# Reading the interface between a minibinder and SPEC 2D

An arginine stood out in a loop of the target, offering a binder both a positive charge to pair with and a long side chain to lie against. Around it lay asparagines and a nonpolar patch of phenylalanine, proline and methionine side chains. The target was the calcium-binding protein SPEC 2D from the sea urchin Strongylocentrotus purpuratus, and the binder was a helical miniprotein of 90 residues.

Target sequence: MAANLLFSEDQIKEYKTKFDAFDRNNDGNFPTMFLGNAMKSVGHVLTAAELENSRRVRKGTTTFPQFLAMILDKKCRKVFKAMDKDDKDKLLSADEVRQAMLSFDRQITEDKIKEMIEKADFPNDGKCSLEEFVKMVMNFC

Starting binder: SAVAEEIRRRFRDDIAHAKEAAKEGGMSPEDMILWAMAALVARGFTPEQILAAARPVIREIFGPEALRRDGPRAYRRLKVFRRERQEAAQ

The predicted pose of the binder on its target:
């Protein structure tokens, strides 16, 4: 799973341990109605809107890859907002995107980051919106 | 009965596990009851069997107010969960 490119082995092990606590029948999934509790156990509080959207998409169960994807999505949003120091245009420059990518606890090389940014071809004079940042990360993961 | 006894044993075990998972303030009594009941639906027990067997355990672990309030709330959510699970299997 591409999400493991941005998480250390220790993080994956921790997330798996938390996932397994909710996968009580050892079926490889847990009821999505507990997604909020599972996400909170790894430090992320979901809004009511996020929970409703997840329920609509996942048909009542959440697998480990889906759980990891939710965690990555939340981390991307936190990292983007931390890098958007200006707040005026809510966009990151290519260099700010590069710095955001390097802030993940992970193994992504600078050459790979360059490739991701070039392929994304951000439309706002090369600047990146929050949703474009999340999409870029999820597409290469 | 043997069925009720099996349900109670699993329910107690699942509640103990839910309390461990909720150490960081992640589950209300209603959530823990629902979690334990949902695991039993996955094993093939009906919501009616589960509630009937679990009532005394809910009272014992969480008290009479939880049996009156959190139990019925969890039970209503359990029936929604079972319906959704059945639809996903079709």
């Amino acid at each position: 799973m591409a999400a493991n490119l941005l998480f250390s082995e220790d993080q994956i092990k921790e997330y798996k341990t938390k996932f397994d606590a909710f996968d009580r029948n050892n079926d490889g999934n847990f009821p999505t109605m507990f997604l909020g509790n599972a996400m909170k156990s790894v430090g992320h509080v979901l809004t009511a809107a996020e929970l409703e959207n997840s329920r609509r998409v996942r048909k009542g169960t959440t697998t480990f890859p889906q759980f990891l994807a939710m965690i990555l999505d939340k981390k991307c949003r936190k990292v983007f907002k931390a890098m958007d120091k200006d707040d005026k245009d809510k966009l990151l420059s290519a260099d700010e995107v590069r710095q955001a990518m390097l802030s993940f606890d992970r193994q992504i090389t600078e050459d790979k980051i360059k490739e991701m940014i070039e392929k994304a071809d951000f439309p706002n004079d090369g600047k990146c919106s929050l949703e474009e940042f999340v999409k870029m990360v999820m597409n290469f993961c | 009965s043997a069925v009720a006894e099996e349900i109670r044993r699993r329910f107690r075990d699942d509640i103990a596990h839910a309390k461990e998972a909720a150490k960081e303030g992640g589950m209300s009594p209603e959530d823990m009851i629902l979690w334990a009941m949902a695991a039993l639906v996955a094993r093939g027990f009906t919501p009616e069997q589960i509630l009937a067997a679990a009532r005394p355990v809910i009272r014992e672990i969480f008290g009479p107010e939880a049996l009156r309030r959190d139990g019925p709330r969890a039970y209503r959510r359990l029936k929604v969960f079972r319906r959704e699970r059945q639809e996903a299997a079709q």

All structures and binding outcomes here were computational predictions, and none was measured.

At the start, binder Asp13, Asp14 and His17 in helix 1 gathered around that arginine, target Arg24. Binder helix 2 met target Arg24, Asn25, Met33 and Phe34, while helix 4 reached target Pro31, Met33 and Arg55. Each trial was built on and compared with the working design, the best variant up to that point.

## 1. Glu24→Asp + Leu34→Phe

The pair Glu24→Asp + Leu34→Phe ranked lower than the start and was dropped. Binder Glu24 in helix 1 had only grazed target Lys18 and Ser41, while Leu34 in helix 2 had rested against target Met33 and Phe34. The variant could not be placed reliably on the target. Aspartate shortened one side chain and phenylalanine enlarged the other, so lost reach or crowding were both possible causes.

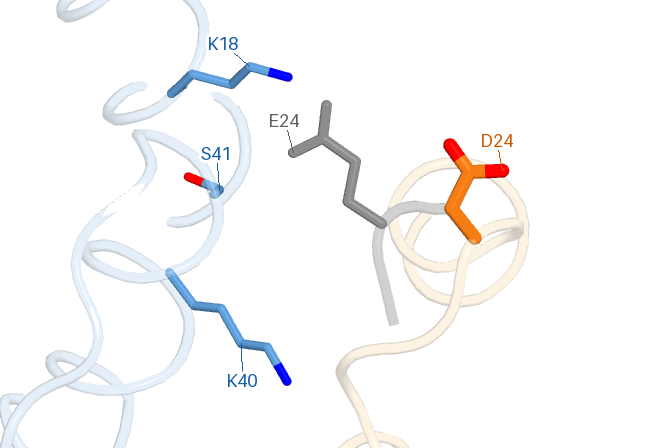
Binder Glu24→Asp near target Lys18, Lys40 and Ser41, with the variant laid onto the earlier pose, the old side chain gray, the new one orange and target residues blue. Here and below, any dashes link polar atoms that lie close in one sampled model; a bond that most other predictions lack is treated as absent in the text.

## 2. Trp35→Arg

With Trp35→Arg, the design was expected to be a weaker binder, so tryptophan stayed. Its broad ring, projecting from helix 2, had lain against target Arg24 and Phe34. No dependable binding arrangement emerged for the variant. Arginine probably gave up useful aromatic packing while bringing a second positive charge close to target Arg24.

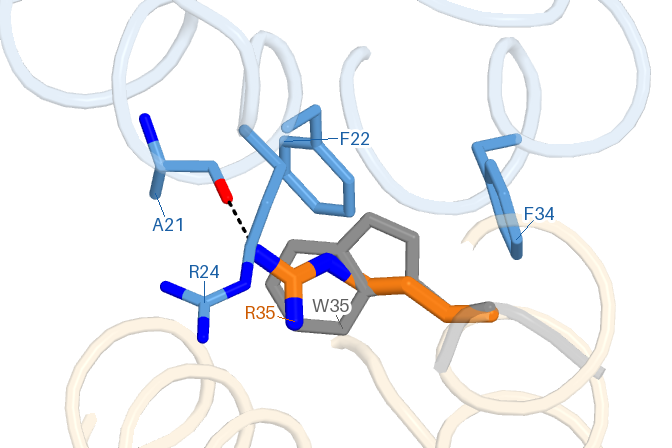
Binder Trp35→Arg beside target Ala21, Phe22, Arg24 and Phe34.

## 3. Gly25→Ala

The predicted effect of Gly25→Ala was positive, and the edit entered the working design. In binder helix 1, glycine had merely brushed target Lys40. Alanine packed against target Phe22 and Asn37 and made a backbone hydrogen bond to Asn37, while binder Gly26 lost its own bond to that residue. The added methyl group plausibly filled a small gap, and alanine's greater preference for helices may also have helped.

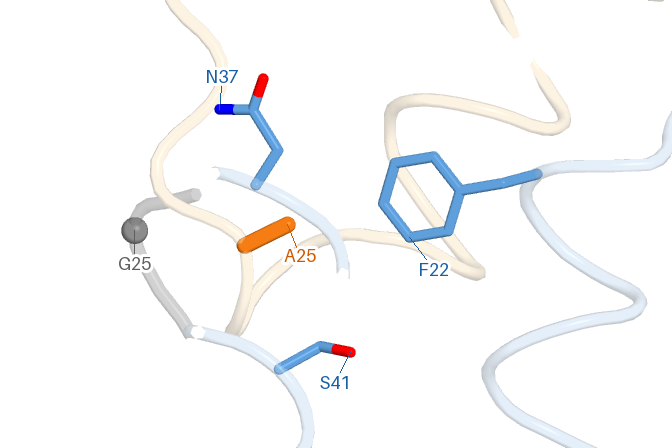
Binder Gly25→Ala near target Phe22, Asn37 and Ser41, with the old binder laid onto the new pose.

## 4. Leu34→Phe + Ala39→His

Combining Leu34→Phe + Ala39→His gave a variant that ranked far lower, and neither edit was kept. In binder helix 2, Leu34 had contacted target Met33 and Phe34, and the Ala39 backbone had hydrogen-bonded to target Asn25. Adding rigid rings may have overcrowded this face, but there was no trustworthy pose to inspect. Leu34→Phe had now appeared in two losing pairs, which made it suspect without isolating its effect.

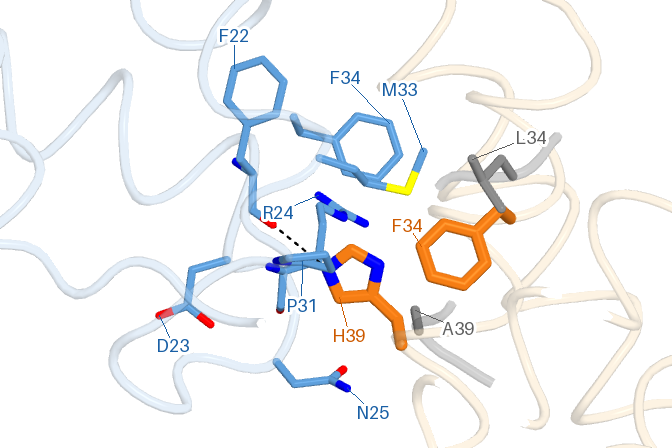
Binder Leu34→Phe + Ala39→His among target residues including Arg24, Asn25, Pro31, Met33 and Phe34.

## 5. Ala21→Leu

Ala21→Leu was expected to make a far stronger binder and was carried forward. The binder's alanine in helix 1 had scarcely reached the target's own Ala21, whereas leucine packed against both that residue and target Phe22. A larger, branched hydrocarbon apparently suited this nonpolar surface.

Other binder residues adjusted too. His17 gained packing against target Ala21, Glu24 met target Ser41, and Trp35 hydrogen-bonded to the backbone of target Phe22, although Leu34 lost contact with target Met33 and Phe34.

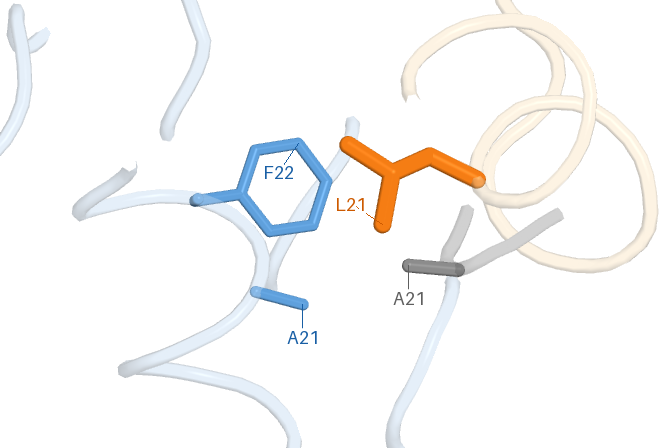
Binder Ala21→Leu beside target Ala21 and Phe22.

## 6. Ala39→Met

Ala39→Met left the ranking about the same and was not adopted. From helix 2, methionine retained alanine's packing against target Arg24 and backbone hydrogen bond to Asn25, and added packing against target Asn25 and Pro31. Binder Leu34 regained its contacts, but binder Arg85 lost a salt bridge to target Asp27, and Glu84 came away from target Gly60. The gains and losses may have cancelled.

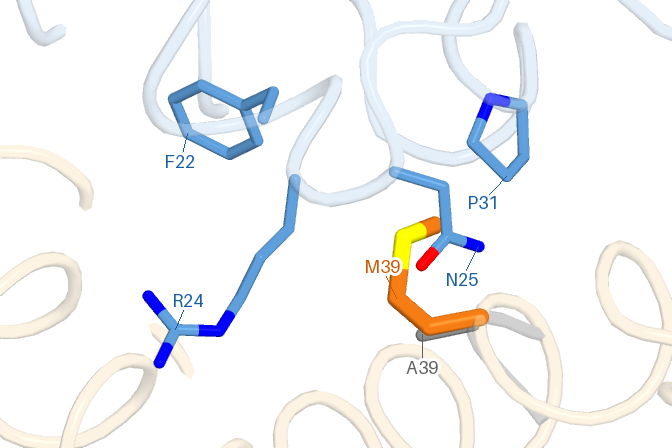
Binder Ala39→Met with target Phe22, Arg24, Asn25 and Pro31.

## 7. Asp14→Tyr

The predicted effect of Asp14→Tyr was neutral, leaving the working design unchanged. In helix 1, aspartate's salt bridge with target Arg24 gave way to tyrosine's packing against that arginine and a hydrogen bond to target Asn25. Binder Asp13 took over the charge pairing, while His17 lost a hydrogen bond to target Arg24. This looked like a roughly even exchange between two ways of engaging the loop.

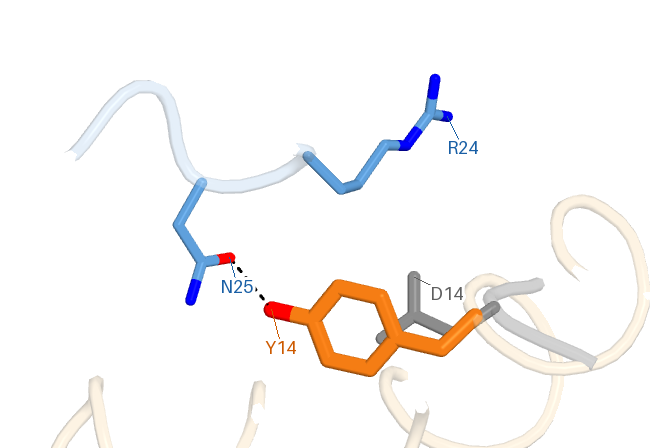
Binder Asp14→Tyr beside target Arg24 and Asn25.

## 8. Ala88→Tyr

Ala88→Tyr ranked lower and was set aside. Near the end of helix 4, alanine had sat against target Thr61, whereas tyrosine leaned on target Lys59. Binder His17 and Trp35 lost their hydrogen bonds to the target, and Glu84 lost its packing against target Gly60. Accommodating the large ring may have disturbed the wider interface, even though binder Leu34 recovered its contacts.

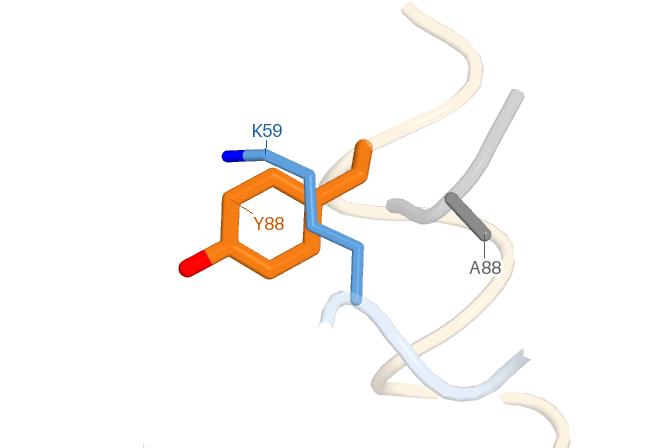
Binder Ala88→Tyr near target Lys59, with the old binder laid onto the new pose.

## 9. Leu21→Ala + Arg85→Trp

The variant Leu21→Ala + Arg85→Trp was expected to be a far weaker binder and was discarded. Returning to alanine removed leucine's packing against target Ala21 and Phe22. In helix 4, tryptophan contacted target Thr61 in place of arginine's packing and salt bridge with target Asp27. Trial 5 suggested that losing leucine was costly, but tryptophan's share could not be separated out.

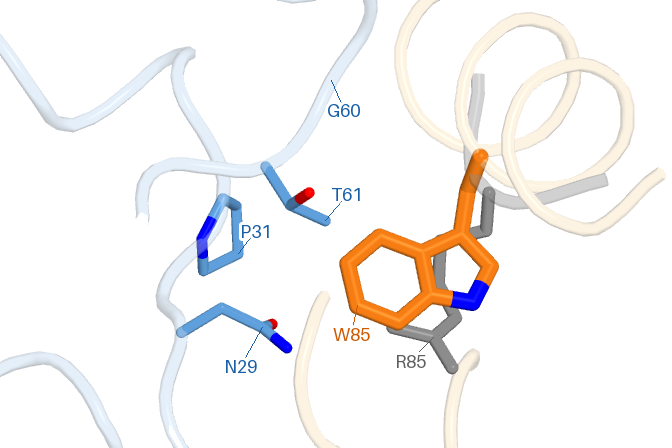
Binder Arg85→Trp near target Asn29, Pro31, Gly60 and Thr61, with the old binder laid onto the new pose.

## 10. Arg85→Asn

For Arg85→Asn the predicted effect was negative, so arginine remained. It had reached from helix 4 to pair with target Asp27, whereas the shorter, uncharged asparagine found no consistent partner. Binder Trp35 and Ala39 also lost their hydrogen bonds to the target. Length and positive charge probably both helped here, although trial 6 had suggested that losing this salt bridge could be offset.

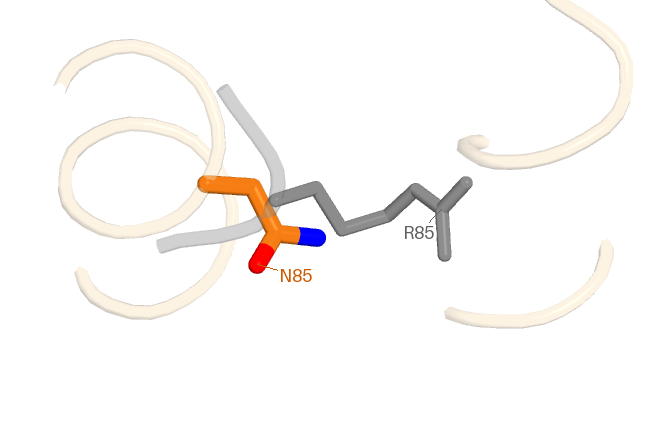
Binder Arg85→Asn, with the old binder laid onto the new pose and no target residue near enough to draw.

## 11. Asp14→Tyr + Ala39→Met

Together, Asp14→Tyr + Ala39→Met ranked higher, and both joined the working design. Binder Tyr14 replaced the salt bridge to target Arg24 with packing and hydrogen-bonded to target Asn25. Binder Met39 kept the backbone bond to that asparagine and packed against target Pro31 instead of Arg24. Binder Leu34 again met target Met33 and Phe34, though some contacts elsewhere lapsed.

Each edit had been neutral alone, so the gain belonged to the combination. One possible reason was that the pair engaged more of the target loop while the salt bridge from binder Arg85, lost with methionine alone, survived.

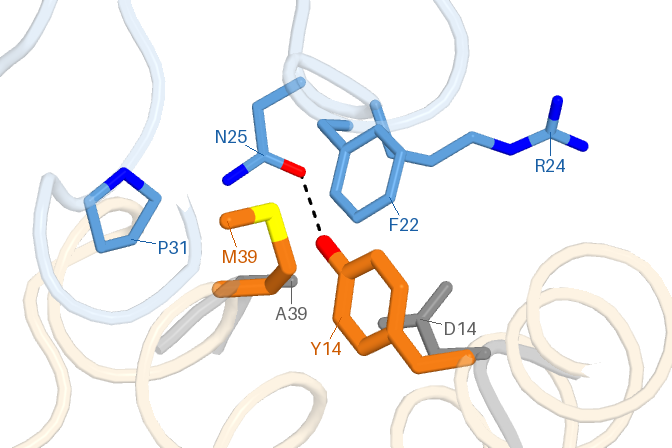
Binder Asp14→Tyr + Ala39→Met with target Phe22, Arg24, Asn25 and Pro31.

## 12. Gly26→Trp

Gly26→Trp made little difference to predicted binding and was not retained. In the loop after helix 1, glycine had skimmed target Asn37 and Lys40, and tryptophan settled against the lysine. However, binder Glu24 lost its packing with target Ser41, while Ala25 lost its hydrogen bond to target Asn37 and Met27 its packing there. The new contact seemed to come at its neighbours' expense.

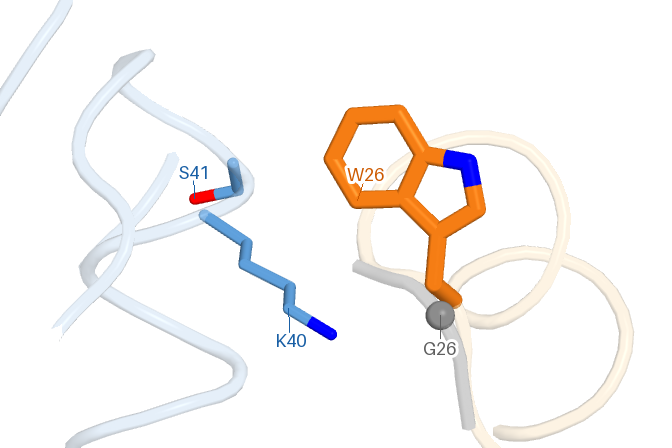
Binder Gly26→Trp beside target Lys40 and Ser41.

## 13. His17→Ala

After His17→Ala the design ranked about the same, and histidine was kept. From helix 1, it had packed against target Ala21 and Arg24 and hydrogen-bonded to the backbone of the former. Alanine retained only the arginine contact, while binder Gly26 gained a backbone hydrogen bond to target Asn37. Despite looking well connected, the histidine ring appeared dispensable.

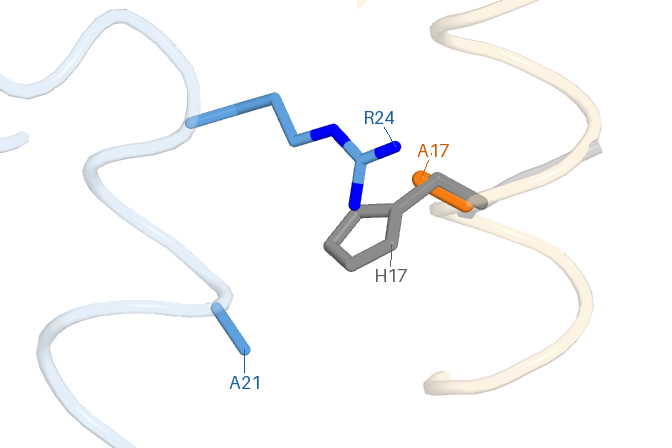
Binder His17→Ala near target Ala21 and Arg24.

## 14. Ala38→Ile

A weaker binder was expected from Ala38→Ile, and the edit was rejected. In helix 2, alanine had made only glancing contact with target Pro31 and Met33, whereas isoleucine packed against both. The contacts alone did not explain the decline. Isoleucine branches close to the backbone and may have fitted this space or the helix poorly.

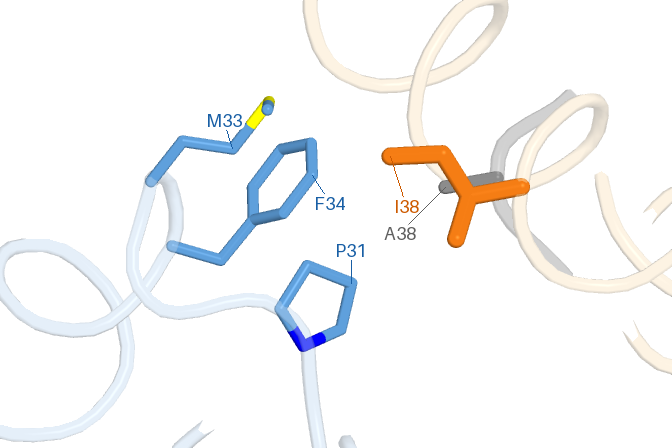
Binder Ala38→Ile with target Pro31, Met33 and Phe34.

## 15. His17→Trp + Arg77→Met

His17→Trp + Arg77→Met had no clear predicted effect, and neither edit went forward. Tryptophan reproduced histidine's contacts with target Ala21 and Arg24, including the hydrogen bond. In helix 4, methionine remained as marginal to target Met33 as arginine had been. Binder Leu34 lost contact with target Phe34, and Met39 with target Pro31, without an evident net cost. The result fitted the tolerance already seen at binder position 17.

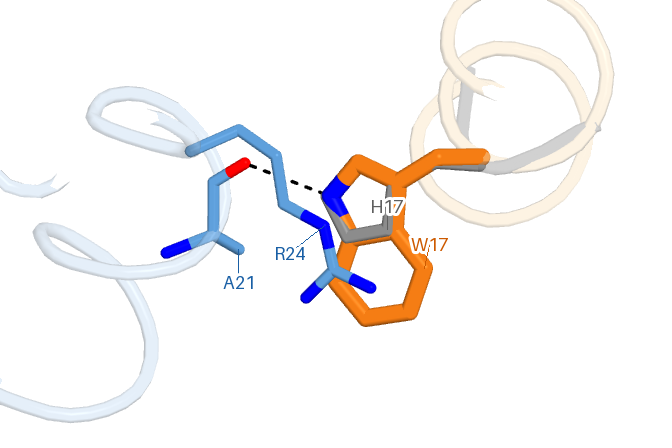
Binder His17→Trp beside target Ala21 and Arg24.

## 16. Ala88→Ile

Ala88→Ile ranked roughly level with the working design, which kept its alanine. That helix 4 residue now lay at the fringe of target Thr61, and isoleucine instead rested on target Gly60. Unlike tyrosine in trial 8, it left other contacts intact, but extra packing at this edge seemed to add little.

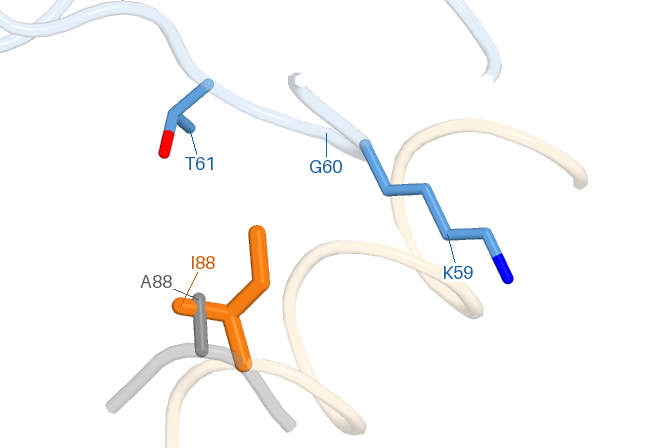
Binder Ala88→Ile near target Lys59, Gly60 and Thr61.

## 17. His17→Ala + Phe81→Glu

The predicted effect of His17→Ala + Phe81→Glu was negative, and the pair was dropped. Binder Phe81 in helix 4 had covered target Pro31 and Met33, but glutamate held no stable contact. The binder shifted, taking position 17 from target Ala21 and Arg24 to target Phe104. Because His17→Ala alone had been neutral, the likelier cause was replacing an aromatic ring with a charge at a nonpolar patch.

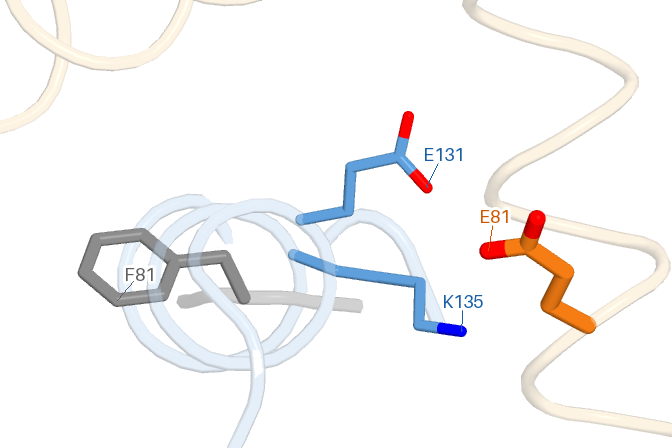
Binder Phe81→Glu near target Glu131 and Lys135, with the old binder laid onto the new pose.

## What the predictions favored

The best design came from trial 11 and ranked far higher than the start, with a confidently predicted interface. It carried Asp14→Tyr + Ala21→Leu + Gly25→Ala + Ala39→Met.

Final binder: SAVAEEIRRRFRDYIAHAKELAKEAGMSPEDMILWAMAMLVARGFTPEQILAAARPVIREIFGPEALRRDGPRAYRRLKVFRRERQEAAQ

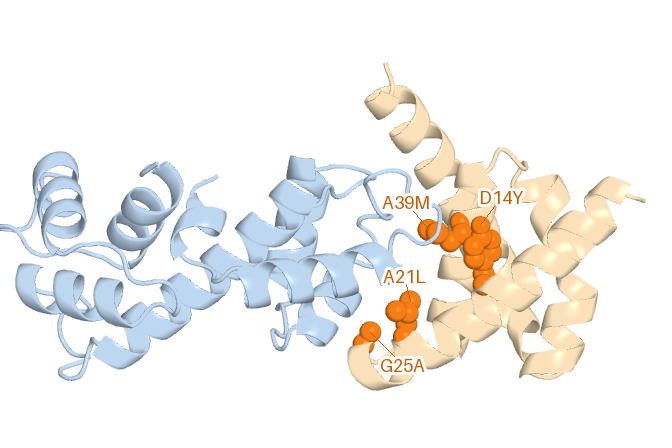
The whole final complex, with the target pale blue, the binder pale orange and side chains that differ from the start as orange spheres.

The predictions favored well-fitted nonpolar side chains around target Phe22, above all leucine at binder position 21, along with alanine at 25. They also favored keeping aromatic binder residues: Trp35 against target Phe22, Arg24 and Phe34, and Phe81 against target Pro31 and Met33. Along the target loop containing Arg24 and Asn25, binder Tyr14 and Met39 helped as a pair, and the long, positive Arg85 suited target Asp27.

Binder position 17 was tolerant, and added bulk at 26 or 88 brought no predicted benefit. The changes to avoid in the binder were arginine at 35, isoleucine at 38, asparagine at 85, tyrosine at 88 and probably glutamate at 81. Rings at 34 and 39 also looked unfavorable, although they were only tried in combinations.